# Side-chain replacements in a minibinder against a Campylobacter BspA family protein

The target is a BspA family leucine-rich repeat surface protein from Campylobacter, or possibly one domain of it.

Target sequence: MDVLKKSTKNFLRKSANKLKEFQPKTKEELQKLVGDRFRNLGDIDTSLITDMSYLFSNANRTDFSGIENWDVSSVTDMSAMFINATNFNQPLDNWDVSSVTNMSWMFRDATSFNRPLEKWDVSSVDNMGGMFAGAKKFNQPLDNWDVSSVYDMSGMFSGAESFNQPLEKWGDVLYHMLENYEMFECSAQDPLPKWYK

Starting binder, 83 residues: EEISEEEKALRKKEVPVIKEYEKMKAKSRSLVKLAEKAGLPKEEVQKLKEEFVEIHKKVYEKNFRGDENGPGIEEQRAEIRRR

This is the structural model for those sequences.
């Protein structure tokens, strides 16, 4: 990709975000805005937010359009962001998650979610416990994720009934005290990775 | 993706359980980091890590499978599905 073209694209995206109707400064302000299930999420400039934990917990909203363009580059905590968000299935592959450290339970029981995540830079994440627990439709390649910082994957795919992906490359970088019990319980994973237990 | 009203209620009840479990694990990691910064022998830090791993496992089993005081979240879900 041409460096000038990528720089220009980033500048235009940030400029468009500054024209958005809402610019919450706190998690509480953002929670209030997204709590209106009819609000177009694309009208929200999220660039100041660092904590999105539980943001769509138990969300009854059906239209998540616009969320794919959120600037999440300042976010460090996405734990349980979509817990029980059963209608959520928007593409997130353009999100810059490189600052995130906590993705535990992020898609627990997000039963409709099945979008590619392999482009995510997860190298700063240290907690993926329960991340896809009960995500019944999720089945996307994750083998290229740099999981070298993760200390907890317990229950990560528990109840992920469709999940079956090669994960052997993780074995080269996994932390030796990784907590990973029940990681694949009731998933479709077969065979289990050679490094698992 | 139609889940029963019982299962929906269970999913809402689990959020506080998950929050408390994650807070406990965060405290464990903070204590390990403190021990490392304080310069405790690596062998002692390793034993501390092993103790916390066992505690985390027991709490996970209680929360999601259950114990003598009743079924955990995943066993409750399985019971609903057997109906």
């Amino acid at each position: 990709m041409d460096v000038l073209k990528k720089s220009t694209k980033n500048f235009l995206r940030k400029s468009a975000n500054k024209l958005k109707e809402f610019q919450p400064k706190t998690k509480e302000e953002l929670q209030k805005l997204v709590g209106d299930r009819f609000r177009n999420l694309g009208d929200i400039d999220t660039s100041l937010i660092t904590d999105m934990s539980y943001l769509f917990s138990n969300a009854n909203r059906t239209d998540f359009s616009g969320i794919e363009n959120w600037d999440v580059s300042s976010v460090t905590d996405m734990s349980a962001m979509f817990i029980n968000a059963t209608n959520f299935n928007q593409p997130l592959d353009n999100w810059d998650v490189s600052s995130v450290t906590n993705m535990s339970w992020m898609f627990r029981d997000a039963t409709s979610f099945n979008r590619p995540l392999e482009k995510w830079d997860v190298s700063s994440v240290d907690n993926m416990g329960g991340m896809f627990a009960g995500a019944k439709k999720f089945n996307q390649p994750l083998d290229n994720w740099d999981v070298s910082s993760v200390y907890d994957m317990s229950g990560m795919f528990s109840g992920a009934e469709s999940f079956n992906q090669p994960l052997e490359k993780w074995g080269d970088v996994l932390y030796h005290m990784l907590e990973n019990y029940e990681m694949f319980e009731c998933s479709a994973q077969d065979p289990l990775p050679k490094w698992y237990k | 993706e139609e889940i029963s009203e019982e299962e929906k209620a269970l999913r809402k009840k689990e959020v506080p359980v998950i929050k408390e479990y994650e807070k406990m694990k965060a405290k464990s990691r903070s204590l390990v980091k403190l021990a490392e910064k304080a310069g405790l022998p690596k062998e002692e830090v390793q034993k501390l890590k092993e103790e916390f791993v066992e505690i985390h496992k027991k709490v996970y089993e209680k929360n999601f499978r259950g114990d003598e005081n009743g079924p955990g979240i995943e066993e409750q879900r399985a019971e609903i599905r057997r109906r």

The site lies in the target's loops and faces three binder helices. Binder Ile18, Tyr21 and Glu22 in helix 1 and Phe64 in helix 2 gather around target Trp105. Helix 1 also reaches target Tyr54, Tyr151 and Asp152, helix 2 runs past target Glu179, Tyr181 and Glu182, and helix 3 meets target Arg108 and Asp109. All structures here are predicted, and each outcome comes from scoring their interfaces, not from measurement.

Round 1. With R65D in helix 2 and I73V in helix 3, the modelled interface deteriorates sharply. Binder Arg65 originally forms a salt bridge with target Glu182, while binder Ile73 only grazes target Arg108. The variant cannot be placed reliably on the target. Repulsion between the new aspartate and Glu182 is a plausible cause, although the two replacements are not tested separately.

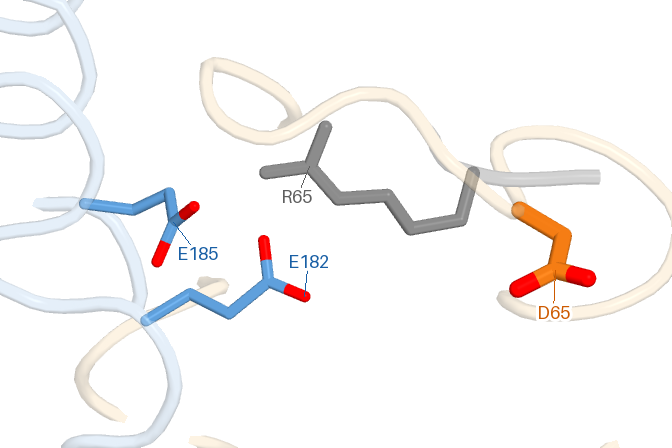
R65D overlaid on the earlier pose, with the old side chain gray, the new one orange, and target Glu182 and Glu185 blue. The close-ups each come from a single predicted structure, whose polar contacts are dashed; a bond that most other predictions lack is treated as absent in the text.

Round 2. H56K, in helix 2, is inferior to the starting design by the score. The histidine hydrogen-bonds to target Glu179 and has a backbone hydrogen bond with target Tyr181. Lysine still rests against Glu179 but trades both bonds for a salt bridge to it, suggesting that hydrogen-bond geometry matters more here than opposite charge.

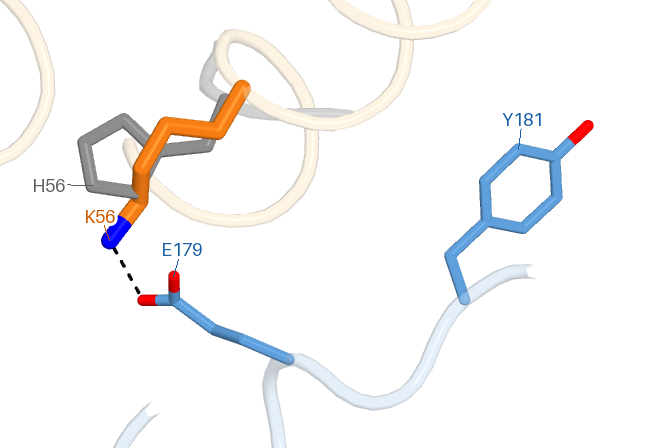
H56K beside target Glu179 and Tyr181.

Round 3. Q46P and F64P, both in helix 2, are expected to reduce affinity greatly. Beforehand, binder Gln46 brushes target His176 and Met177, and binder Phe64 lies against target Trp105. Afterwards, no dependable binding arrangement emerges. Proline lacks the backbone amide hydrogen that a helix uses, so distortion at either position may compound the loss of aromatic packing.

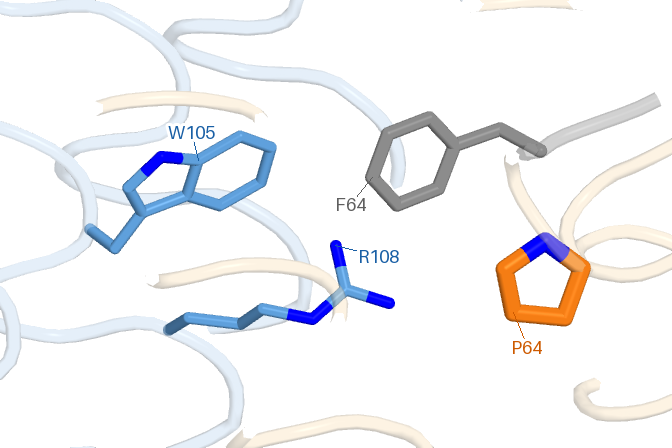
F64P overlaid on the earlier pose, near target Trp105 and Arg108.

Round 4. I18V in helix 1 accompanies R65K in helix 2, and the modelled interface improves. The smaller valine keeps isoleucine's contact with target Trp105. Lysine hydrogen-bonds to target Ser158 in place of arginine's salt bridge with target Glu182, and binder Tyr60 gains packing against target Gly155. Either replacement could be responsible, and both are carried forward in the best design so far.

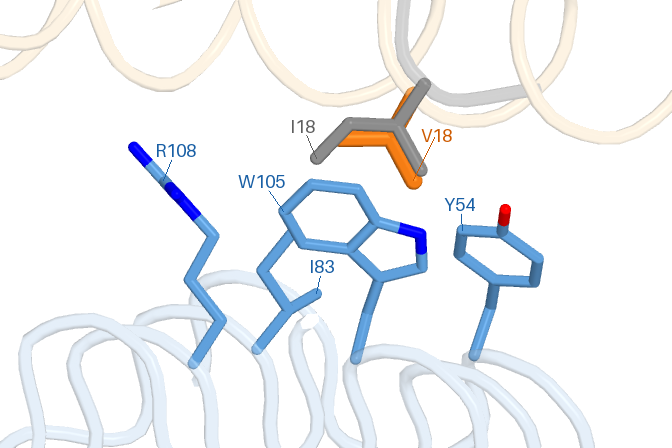
I18V among target Tyr54, Ile83, Trp105 and Arg108.

Round 5. The helix 1 combination R11S, K25N and R29V is far inferior by the score. In the best design so far, binder Arg11 touches target Asn84, binder Lys25 pairs with target Asp152, and binder Arg29 both lies against and hydrogen-bonds to target Tyr151. The variant's placement is uncertain. Its shorter, neutral side chains probably cannot sustain these contacts, but the cost of each is unknown.

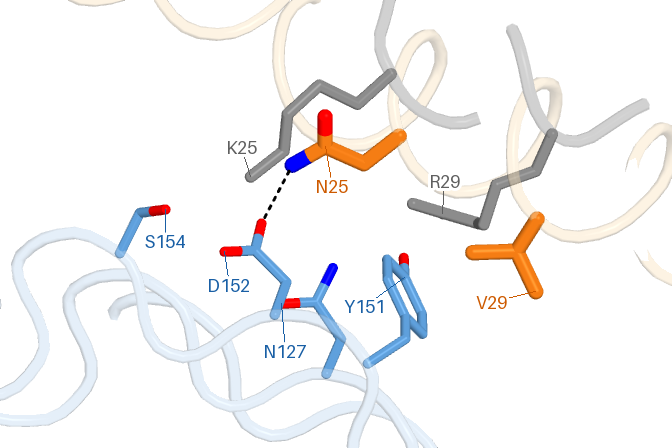
K25N and R29V with target Asn127, Tyr151, Asp152 and Ser154.

Round 6. E22K, E61A and R77A, one in each helix, make the modelled interface deteriorate severely. Binder Glu22 hydrogen-bonds to target Trp105 and Asn127, binder Arg77 forms a salt bridge with target Asp109, and binder Glu61 has no regular partner. Replacing them leaves no credible pose. Lysine cannot accept hydrogen bonds as glutamate does, and alanine cannot pair with an acid, so both losses may contribute.

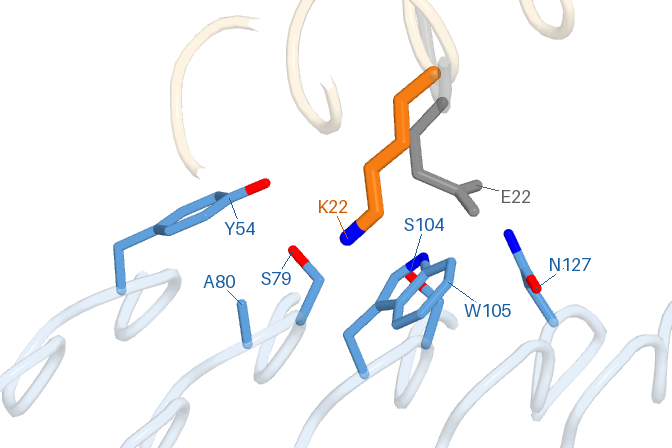
E22K overlaid on the earlier pose, near target Tyr54, Ser104, Trp105 and Asn127.

Round 7. R81Q, in helix 3, leaves the modelled interface essentially unchanged. The arginine sits near the like charge of target Lys136, which glutamine only skims, and binder Arg11 gains contact with target Asn58. Any repulsion relieved here appears to matter little, and the replacement is not kept.

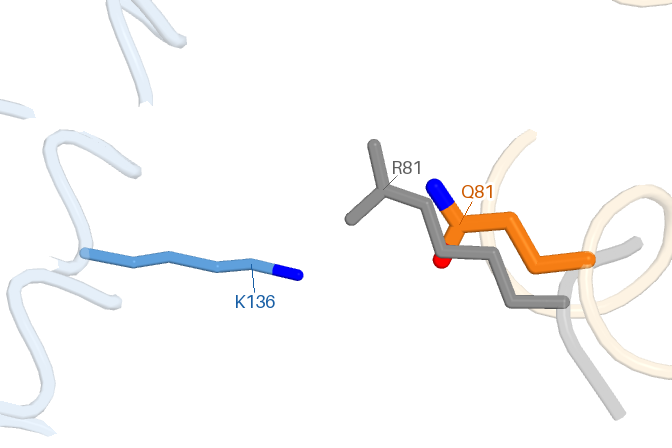
R81Q next to target Lys136.

Round 8. E61R, in helix 2, is expected to enhance affinity. Glutamate makes no consistent target contact, whereas arginine forms a salt bridge with target Glu182. Binder Lys49 also gains packing against target Leu178. The charge reversal probably helps by giving Glu182 a positive partner again, a role that binder position 65 gives up in round 4. Arg61 joins the best design so far.

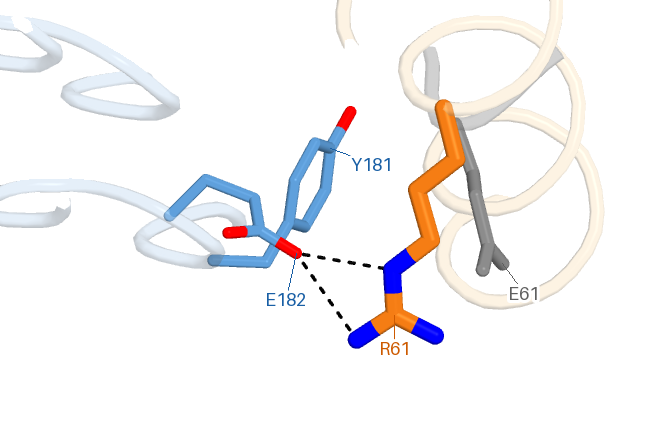
E61R beside target Tyr181 and Glu182.

Round 9. A variant with K19R, Y60H and R77E, spread over the three helices, is markedly inferior by the score. Binder Arg19 preserves lysine's contact with target Tyr54. At position 60, tyrosine spans target Trp105, Gly155, Tyr181 and Glu182, while histidine retains only the latter pair and adds a hydrogen bond to Glu182. Binder Glu77 puts a like charge beside target Asp109 where there was a salt bridge. Contacts with target Asn58 and Leu178 also disappear. Reduced packing and new repulsion are both likely contributors.

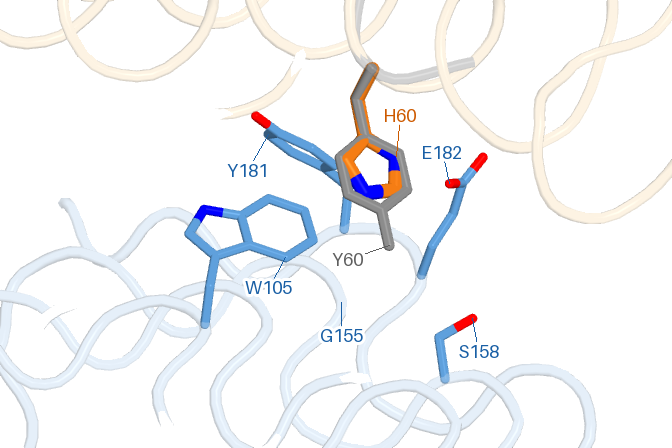
Y60H among target Trp105, Gly155, Ser158, Tyr181 and Glu182.

Round 10. V18F and K25R in helix 1, together with Y60K in helix 2, are expected to reduce affinity substantially. The replaced residues supply valine's contact with target Trp105, lysine's salt bridge with target Asp152 and tyrosine's broad packing. The new complex is too uncertain for contacts to be assigned. Phenylalanine may crowd Trp105, and lysine lacks tyrosine's flat ring, but neither effect is isolated.

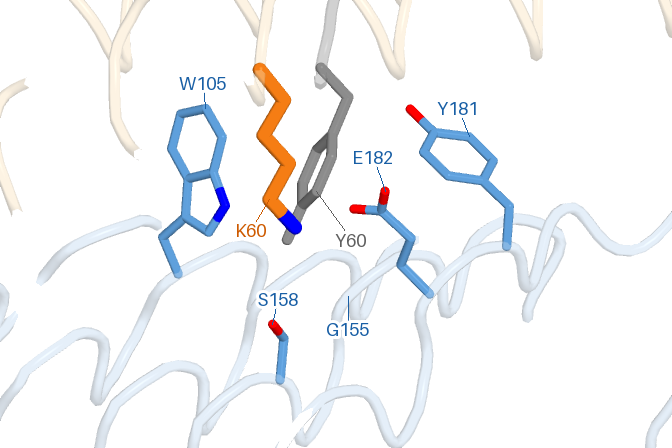
Y60K with target Trp105, Gly155, Ser158, Tyr181 and Glu182.

Round 11. With K65Q in helix 2, the modelled interface deteriorates. Lysine's hydrogen bond to target Ser158 gives way to glutamine's packing and hydrogen bond with target Glu182. Elsewhere, the helix loses contacts with target Leu178 and Tyr181 and gains others with target Tyr175 and Met177. A preference for positive charge near this acidic patch would fit both this result and the aspartate variant of round 1.

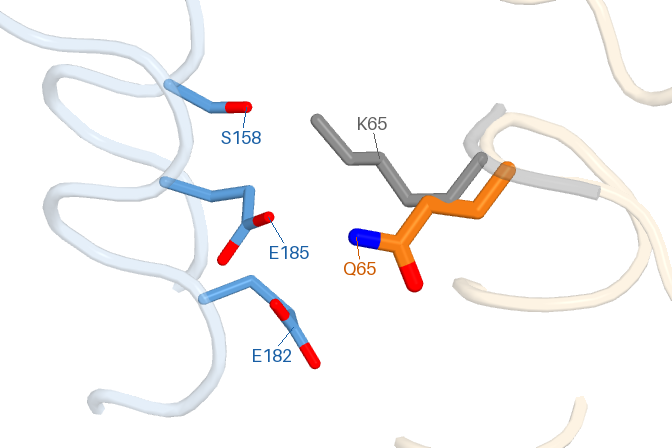
K65Q near target Ser158, Glu182 and Glu185.

Round 12. V18I in helix 1 with H56F and R61K in helix 2 gives a design that is inferior by the score. Isoleucine meets target Trp105 as valine does. Binder Phe56 loses histidine's packing and hydrogen bond with target Glu179 and only grazes target Tyr181, while binder Lys61 fails here to hold the salt bridge with target Glu182. Other contacts rearrange, including a new salt bridge from binder Lys25 to Glu179. A cost for losing histidine agrees with round 2, though its share is unresolved.

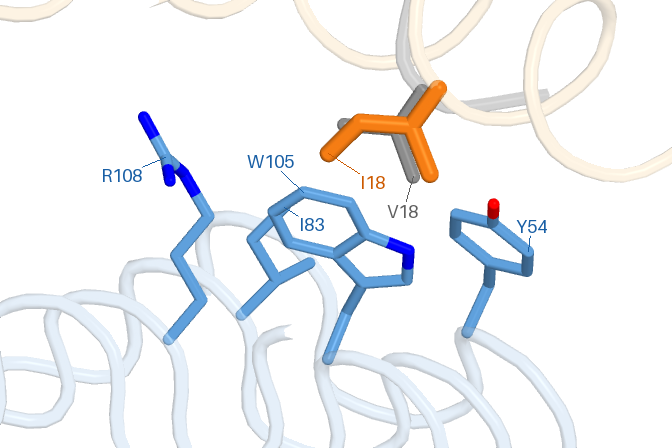
V18I among target Tyr54, Ile83, Trp105 and Arg108.

Round 13. The helix 3 replacement R77W is expected to reduce affinity. Arginine forms a salt bridge with target Asp109 despite lying near the positive target Arg108. Tryptophan offers Asp109 only a hydrogen bond, and binder Arg11 gains one to the backbone of target Asn84. The charge pair seems to be worth more than these bonds and any relief from repulsion.

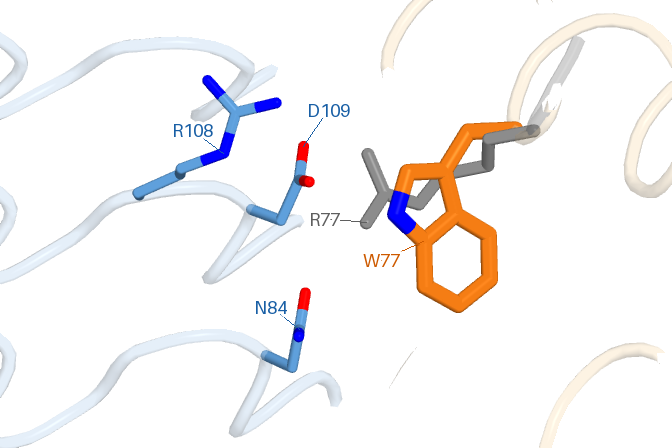
R77W beside target Asn84, Arg108 and Asp109.

Round 14. After F64K in helix 2, the modelled interface deteriorates greatly. Phenylalanine's packing against target Trp105 is exchanged for a hydrogen bond to target Ser158 and a salt bridge with target Glu182. Contacts with target Ile83 and Leu178 are lost elsewhere. This single replacement suggests that added polar contacts cannot make up for nonpolar cover on Trp105.

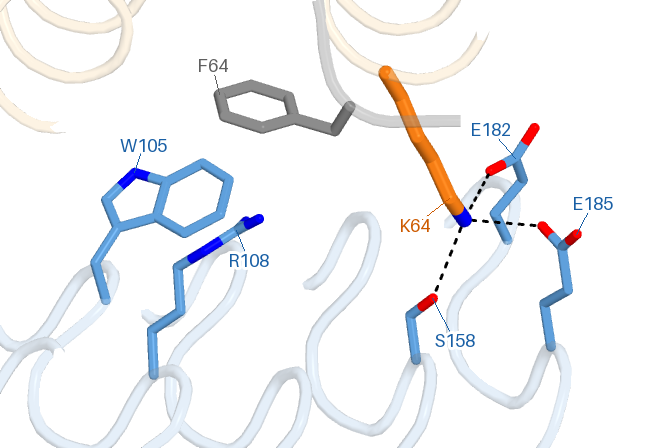
F64K with target Trp105, Arg108, Ser158, Glu182 and Glu185.

Round 15. The combination of K13Y, R61K and E74D, one per helix, is superior by the score. Neither residue at position 13 touches the target consistently. Binder Lys61 keeps the salt bridge with target Glu182, unlike in round 12, and binder Asp74 keeps the one with target Arg108. Binder Glu14 stops packing against Arg108. These contacts do not explain the gain. All three replacements enter the best design so far.

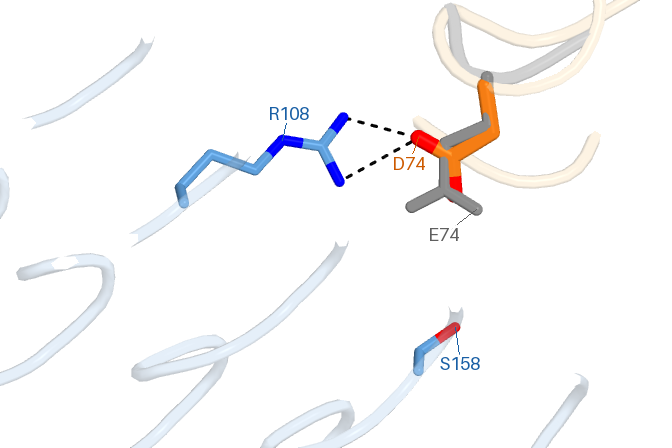
E74D near target Arg108 and Ser158.

Round 16. K19E, in helix 1, is expected to leave affinity about the same. Both lysine and glutamate lie against target Tyr54, so the contact probably relies on the side chain's carbon stem more than its charge. Binder Lys19 is retained.

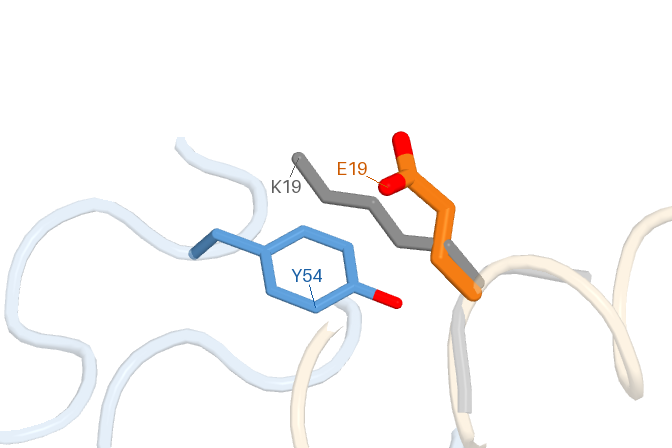
K19E next to target Tyr54.

Round 17. With K25Q and R29N in helix 1 and D74L in helix 3, the modelled interface deteriorates sharply. The replaced side chains provide, respectively, a salt bridge with target Asp152, packing and a hydrogen bond with target Tyr151, and a salt bridge with target Arg108. No trustworthy pose remains. As in round 5, removing several charged contacts at once is a plausible cause, with no single position shown to be responsible.

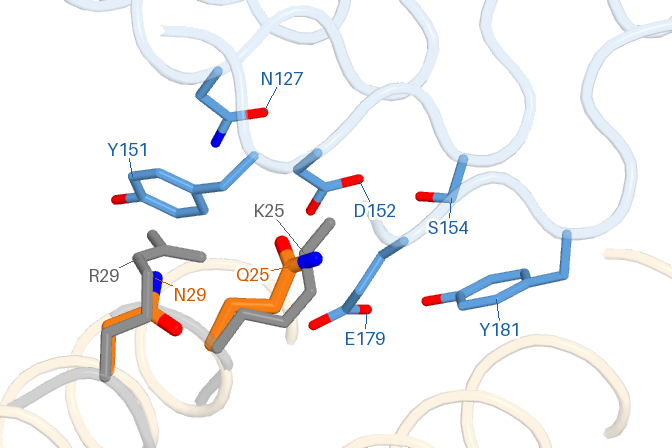
K25Q and R29N overlaid on the earlier pose, near target Tyr151, Asp152, Glu179 and Tyr181.

The best design overall comes from round 15 and differs from the start by K13Y, I18V, E61K, R65K and E74D. It is far superior to the start by the score, and its interface is predicted with confidence.

Final binder: EEISEEEKALRKYEVPVVKEYEKMKAKSRSLVKLAEKAGLPKEEVQKLKEEFVEIHKKVYKKNFKGDENGPGIDEQRAEIRRR

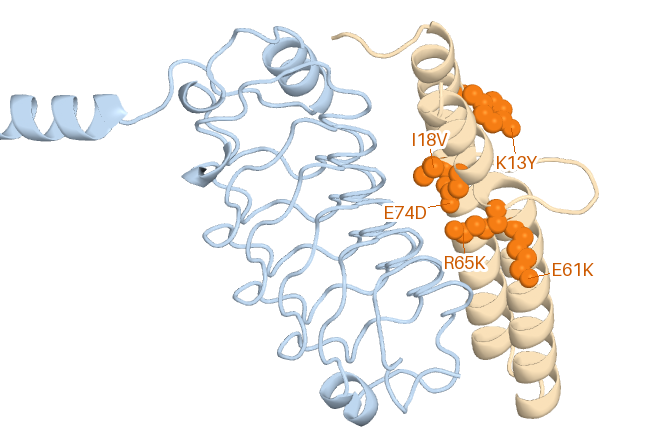
The final complex, with the target pale blue, the binder pale orange and side chains that differ from the start as orange spheres.

The predictions favor a binder that surrounds target Trp105 with nonpolar surface: a modest aliphatic side chain at position 18 and aromatic rings at 21, 60 and 64. The evidence is most direct for binder Phe64, while Tyr21 is untested. They also favor histidine at 56, hydrogen-bonded to target Glu179.

Around this core, the favored charges complement the target's. Position 61 takes arginine or lysine for target Glu182, position 65 takes lysine near target Ser158, and position 77 takes arginine for target Asp109. Combined replacements give less direct support to binder Glu22, Lys25 and Arg29, which face target Asn127, Asp152 and Tyr151 respectively, and to an acid at 74 opposite target Arg108. Binder positions 19 and 81 appear more tolerant.

The predictions argue against prolines in helix 2, acids facing the target's acidic residues, and removing several charged contacts together. They also disfavor giving up ring packing or a well-placed hydrogen bond, even in exchange for a new salt bridge.